Q: What is the target?

A: It is a stress-response A/B barrel domain-containing protein from Porphyromonas, possibly just one domain of it. The binder is a nanobody.

Q: The target sequence is MIRHIVMFKLKEELSERDLTDIISRAKTELEALVPKIDVLRDLKVYTNVNPKEEYHFSLIADLDKFEDVEVYALHPDHMAIVTGLIKPNLAKRACVDIVV

The starting nanobody is DVQLQASGGGSVQAGGSLRLSCVASQNIESFLFVGWYRQVPGSQRERVALIVKDYLNYAGSVEGRFTISRDNAKNSIYLQMNNLKPEDSAVYYCRAYNGKNYWGQGTQVTVSS

A model of the two together, with the target as the first chain:
Amino acid sequence: MIRHIVMFKLKEELSERDLTDIISRAKTELEALVPKIDVLRDLKVYTNVNPKEEYHFSLIADLDKFEDVEVYALHPDHMAIVTGLIKPNLAKRACVDIVV
Amino acid sequence: DVQLQASGGGSVQAGGSLRLSCVASQNIESFLFVGWYRQVPGSQRERVALIVKDYLNYAGSVEGRFTISRDNAKNSIYLQMNNLKPEDSAVYYCRAYNGKNYWGQGTQVTVSS
């Protein structure tokens, strides 16, 4: 099984209210992908509770095999969230894919 | 299951054009992904162009030069390749995905200086 882990830093010009709203929407919309994307076993969004770290939130998704990461990433429902919500507000992104 | 047959490869001078075709053995209109990948010996296959339901998706290196299209009545996928460069030389594979991956046999594209 593959665990897809992504960390997101949002743009510095965003207010704390905007950050909270964006992260709340990201959690709701991304976690709702699980029943829509066949290869996606699970997806959870977590807020970073450490105020000294630059990344604001993370996503952890579980998939059966590494080839499924591309199917998830390019899925139309995922891309709608990326282009409509994540990318317009994103400053920095990091990702690892691990075997579990 | 679905069989894919790619054709239209060949040798061309830099700046030239080629059109690749991929014919499916059955209707693939409802498939989630259809399109083209390429591979240079010793490297992994890389995405070139996909039709993903409502989107066209291009690799940055080919954007503006390549155009993907399809003809659902002919169960066919096309790649128009313009302004070809030596770095475009590869074996081009068509792909169709509906929960299973279907790959063509590949067609060689060779671009000379």

Where do they meet?

A: On a largely helical surface, where the target's acidic E70 lies beside nonpolar V71, L74, P76 and M79. Numbering is sequential along each chain, with no antibody scheme. All structures and binding outcomes here come from computed models, not measurements.

Q: The opening round changes the binder by F33->W/L50->F/V52->A/Y55->I. F33 in CDR1 rests on the target's V71 and L74. In CDR2, L50 grazes L74, V52 meets P76, and Y55 covers P76 and M79. What happens?

A: The variant is a poorer predicted binder. It has no reliable placement on the target, and no single substitution can be blamed.

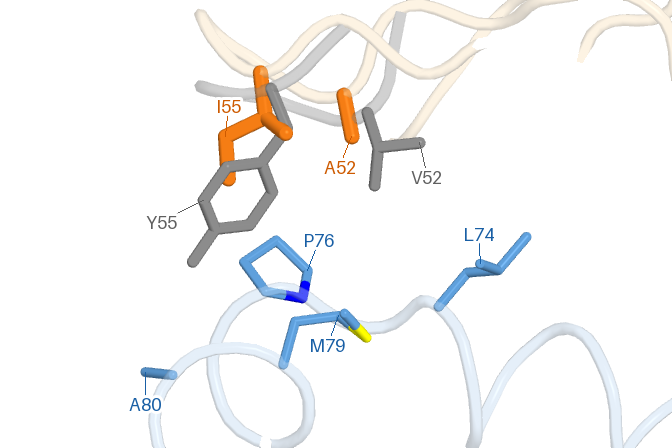
Y55->I and V52->A overlaid on the earlier pose near L74, P76, M79 and A80, with old side chains gray, new ones orange and target residues blue. Only one of the repeated predictions is pictured each time, with dashes for its possible hydrogen bonds; the text goes by what most predictions agree on, which may be fewer bonds.

Q: What about L32->F/F33->K/V52->M/R95->G? L32 and V52 touch P76, F33 lies on V71 and L74, and R95 in CDR3 forms a salt bridge with E70.

A: This comes out behind in the prediction, with an uncertain pose. Losing the salt bridge or putting a charge against nonpolar residues could each be costly.

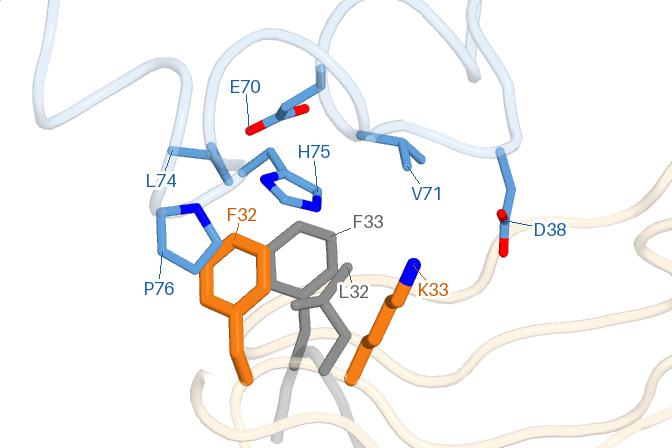
F33->K and L32->F near the target's V71, L74, H75 and P76.

Q: F33->Y/L56->T alters the ring on V71 and L74, plus a CDR2 residue with no stable contact. How does it fare?

A: The pair is expected to reduce affinity, and no dependable pose emerges. A hydroxyl may suit that nonpolar patch poorly, though L56->T could also contribute.

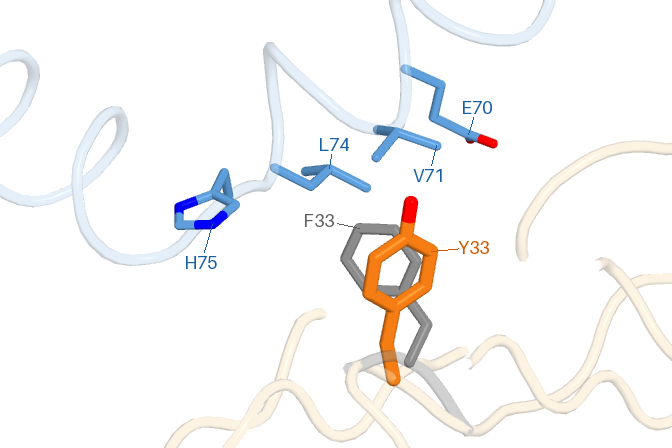
F33->Y overlaid on the earlier pose near V71 and L74.

Q: K53 in CDR2 leans on P76. What does K53->I do?

A: It is predicted to be damaging. The complex is too uncertain to show why, but extra hydrophobicity beside P76 is apparently not enough.

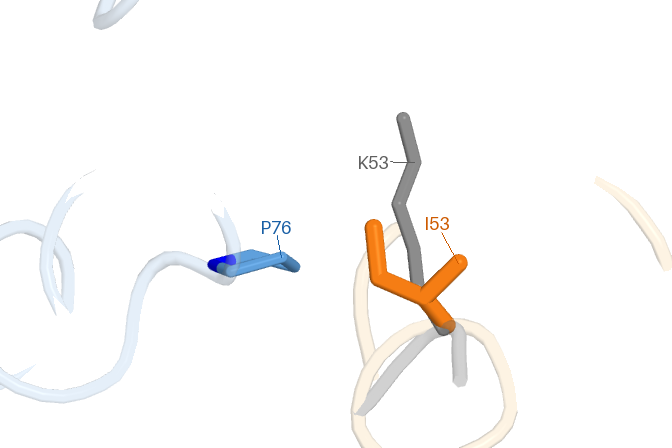
K53->I overlaid on the earlier pose beside P76.

Q: And Y97->I, where the CDR3 tyrosine rests on V71?

A: Binding is predicted to diminish, with no trustworthy pose. A branched side chain may be unable to replace the broad ring or its hydroxyl.

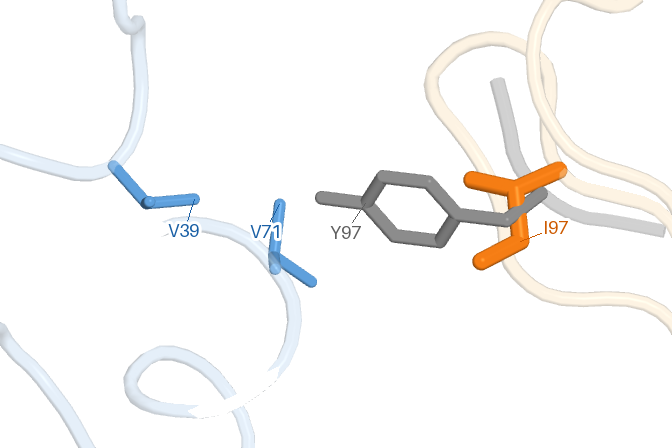
Y97->I overlaid on the earlier pose near V39 and V71.

Q: N57 in CDR2 only brushes L74. What comes of N57->D?

A: It gives a better predicted binder and becomes the best design so far. D57 still only brushes L74, while framework residue R47 now packs against it. The added negative charge may help, but these contacts do not show how.

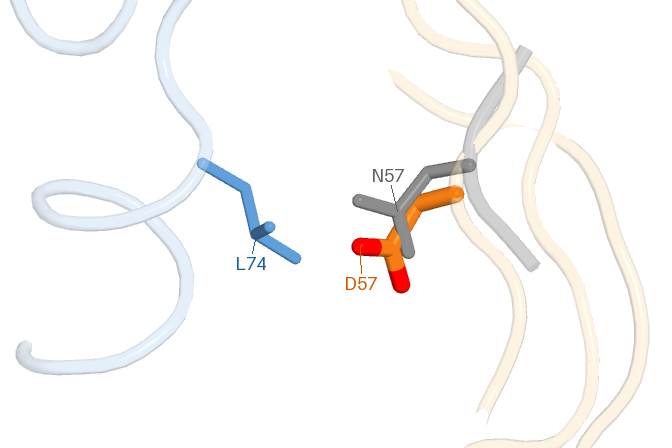
N57->D beside the target's L74.

Q: With D57 in place, how does V52->I do, given the valine's contact with P76?

A: It falls behind in the prediction and cannot be placed with confidence. The extra methyl group may not fit these surroundings.

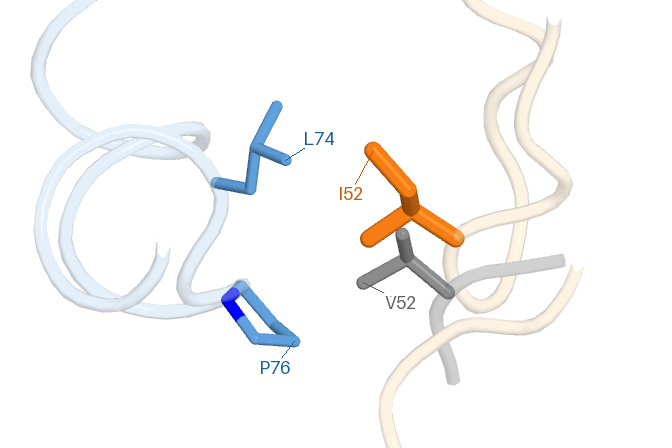
V52->I near the target's L74 and P76.

Q: L50->S/V52->I changes both the leucine grazing L74 and the valine on P76. What is the result?

A: The pair is expected to enhance affinity and is carried forward. S50 barely reaches L74, but I52 spans L74, P76 and M79. Y55 gains contact with T83 and loses a hydrogen bond to the L74 backbone. Since V52->I alone is unfavorable, the small serine probably lets the larger isoleucine settle in.

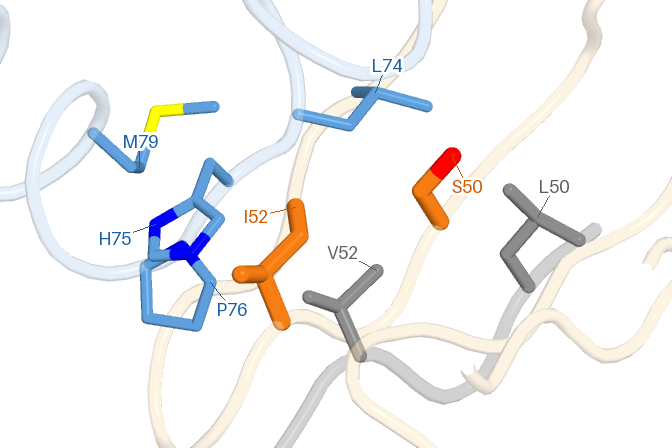
V52->I and L50->S near L74, H75, P76 and M79.

Q: Y55 now lies on M79, A80 and T83. What about Y55->F?

A: It is predicted to be tolerated, with no clear gain, so tyrosine stays. Phenylalanine covers the same residues, suggesting that the hydroxyl adds little.

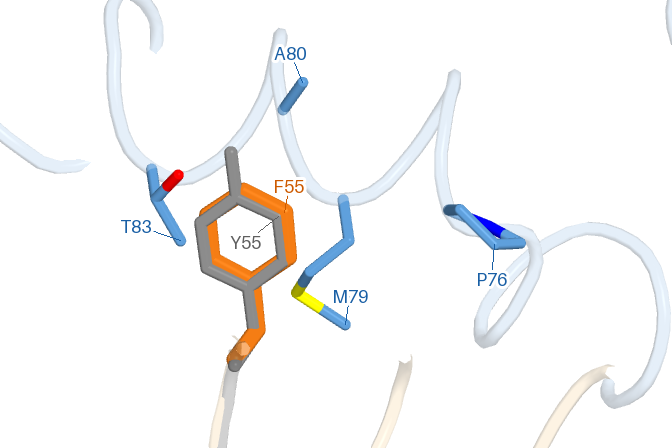
Y55->F near the target's M79, A80 and T83.

Q: Next is E29->D/L32->M/S50->L/N101->S. L32 touches P76 and S50 skims L74, while E29 in CDR1 and N101 in CDR3 make no lasting contact. How does that go?

A: It is a much poorer predicted binder. M32 reaches H75 and P76, and L50 presses on L74, but F33 loses V71 and Y55 loses T83. Restoring leucine beside I52 may shift the interface, though that substitution is not isolated here.

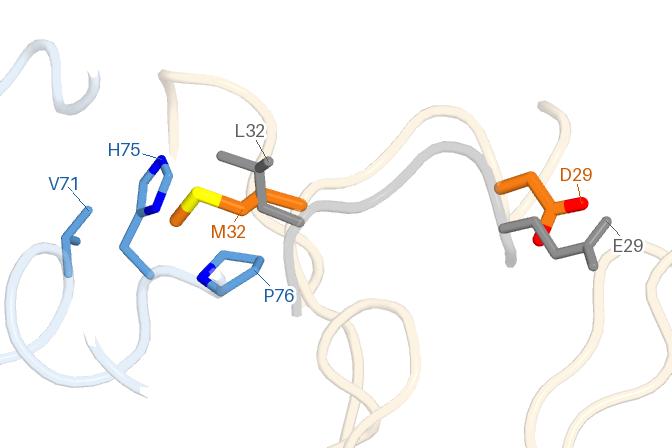
L32->M and E29->D, with the target's V71, H75 and P76.

Q: R95 pairs with E70. What does R95->E do?

A: It is predicted to diminish binding sharply, leaving no credible pose. Turning a salt bridge into a meeting of like charges is the likely cause.

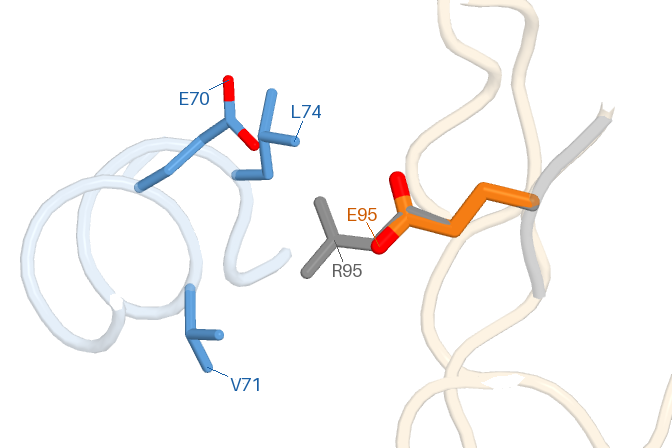
R95->E overlaid on the earlier pose near E70, V71 and L74.

Q: And K53->R/Y55->R, replacing the lysine on P76 and the ring on M79, A80 and T83?

A: The variant comes out far behind in the prediction, with its position unresolved. A charged arginine may be a poor substitute for a ring on that mostly nonpolar surface, although K53->R may share the blame.

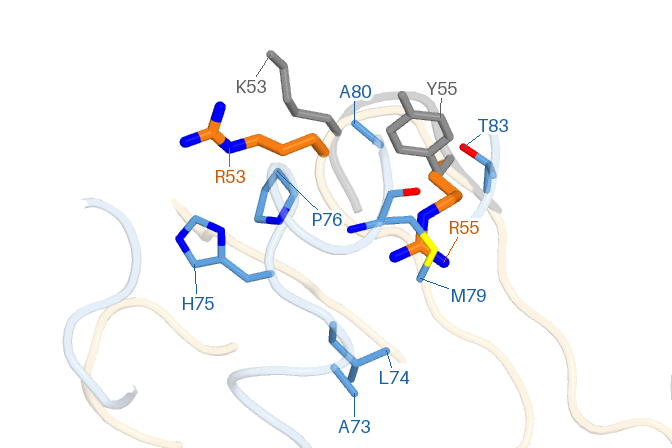
Y55->R and K53->R overlaid on the earlier pose near P76, M79, A80 and T83.

Q: Consider L32->M/V34->I/Y55->F/N101->S. L32 meets P76, and Y55 covers M79, A80 and T83. Neither V34 in CDR1 nor N101 keeps a contact with the target. What follows?

A: The set is predicted to boost binding and becomes the best design so far. M32 touches H75 as well as P76, F55 keeps the tyrosine's contacts, and S50 now sits against L74. I34 and S101 stay off the target. Methionine's longer reach is a plausible benefit, but the credit cannot be divided.

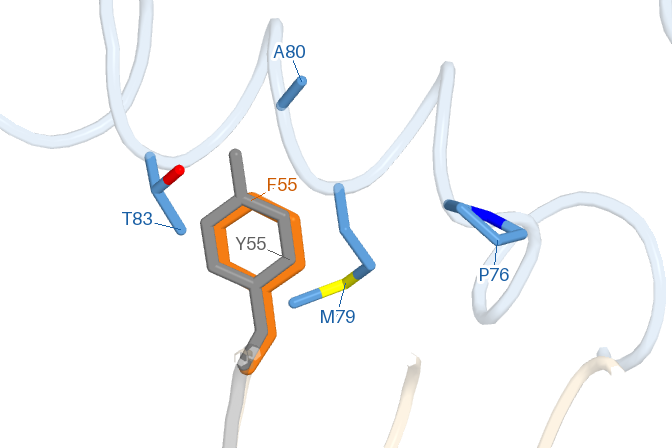
Y55->F beside the target's P76, M79, A80 and T83.

Q: M32->L/S50->L changes the residue on H75 and P76 and the one on L74. How does it compare?

A: It is expected to reduce affinity greatly. L32 only skims H75 and P76, while L50 still contacts L74. Looser packing at 32 may matter, and leucine at 50 again accompanies a setback when I52 is present.

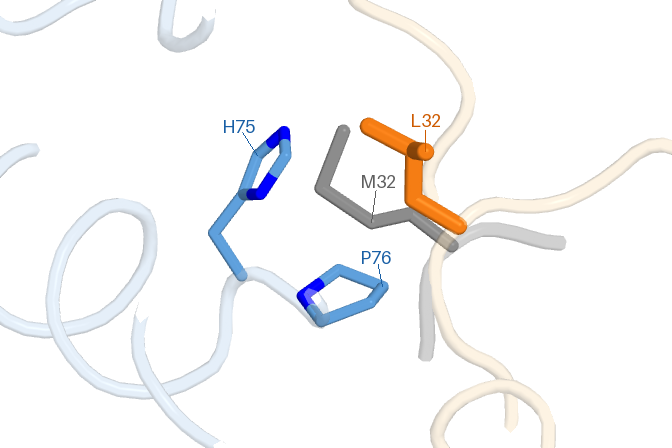
M32->L beside the target's H75 and P76.

Q: What about Y97->F, at the ring resting on V71?

A: It is a poorer predicted binder. F97 still touches V71, but F33 loses that contact, and R47 loses a salt bridge it has by now formed with E70. The hydroxyl may help position this side of the interface, though no specific partner for it is evident.

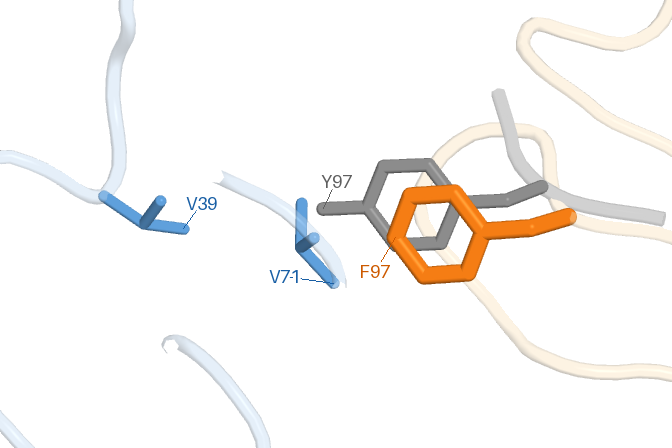
Y97->F near the target's V39 and V71.

Q: Then M32->V/K53->I/F55->M/D57->N. M32 touches H75 and P76, K53 meets P76, and F55 covers M79, A80 and T83. D57 at this stage contacts M79 and forms a salt bridge with K87. What happens?

A: The combination is predicted to be very damaging, and no reliable complex emerges. It removes the charge that pairs with K87 and repeats the unfavorable K53->I, so several causes are plausible.

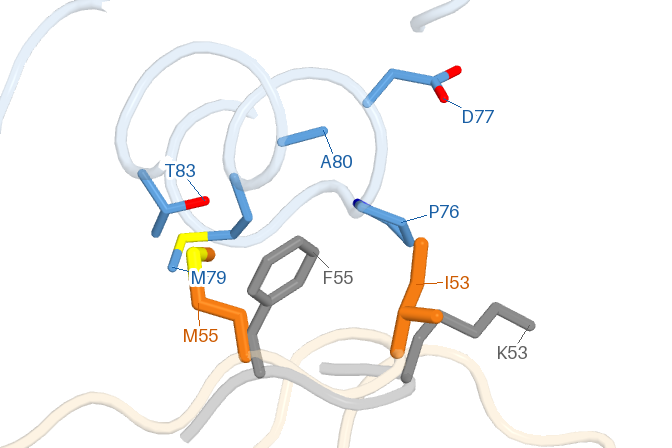
F55->M and K53->I overlaid on the earlier pose near P76, M79, A80 and T83.

Q: F33 lies on V71 and L74, and I52 on L74, P76 and M79. How does F33->L/I52->F fare?

A: It falls far behind in the prediction, without a convincing pose. Both positions remain hydrophobic, so shape probably matters: leucine may cover too little, or phenylalanine may be too bulky.

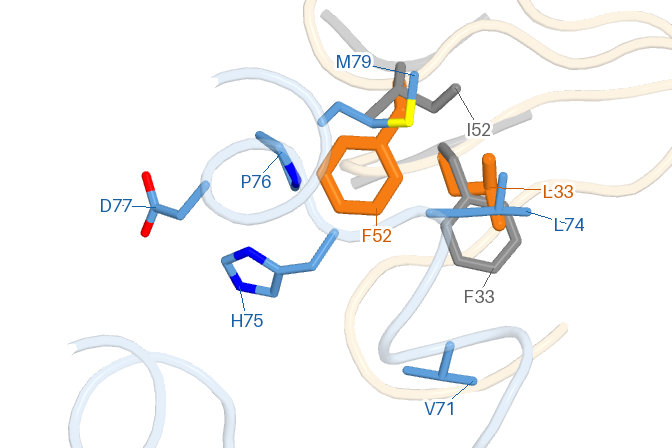
I52->F and F33->L overlaid on the earlier pose near V71, L74, P76 and M79.

Q: N98 in CDR3 has no steady hold on the target. What does N98->K do?

A: Predicted binding is essentially unchanged, and the substitution is not kept. The lysine makes no lasting contact either, which probably explains the indifference.

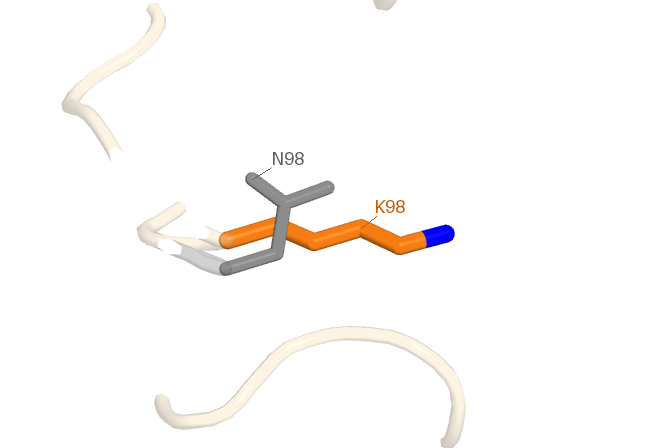
N98->K, with no target residue close enough to be drawn.

Q: Which design is best overall?

A: The one carrying L32->M/V34->I/L50->S/V52->I/Y55->F/N57->D/N101->S. It is a far better predicted binder than the start, though confidence in its modeled interface is only moderate.

Its sequence is DVQLQASGGGSVQAGGSLRLSCVASQNIESFMFIGWYRQVPGSQRERVASIIKDFLDYAGSVEGRFTISRDNAKNSIYLQMNNLKPEDSAVYYCRAYNGKSYWGQGTQVTVSS

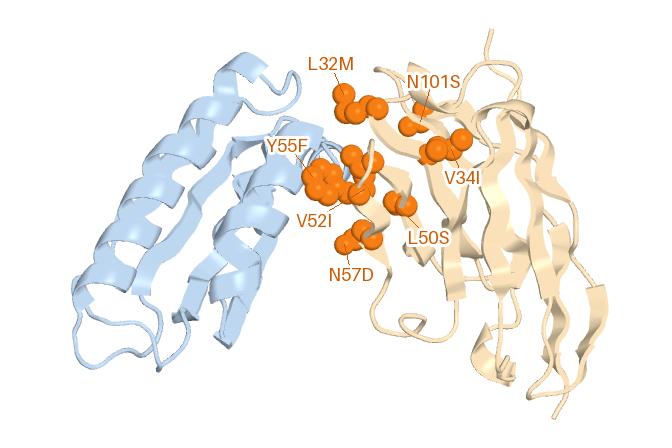
The final complex, with the target pale blue, the binder pale orange and side chains that differ from the start as orange spheres.

Q: What does this target want from a binder?

A: The predictions favor a closely fitted nonpolar center with complementary charges around it. In the center, the binder's F33 covers the target's V71 and L74, Y97 meets V71, and flexible M32 reaches H75 and P76. I52 spans L74, P76 and M79, and is favored when position 50 is a small serine. Position 55 suits an aromatic ring, tyrosine or phenylalanine, over M79, A80 and T83, while K53 is best kept beside P76.

Around that center, the target's E70 takes salt bridges from R95 and R47 and a hydrogen bond from framework Y37, and the target's K87 pairs with acidic D57.

The predictions argue against an acid at 95, leucine at 50 alongside I52, isoleucine at 53, and isoleucine or even phenylalanine at 97. Replacing F33 also looks risky, although it is only ever changed together with other positions.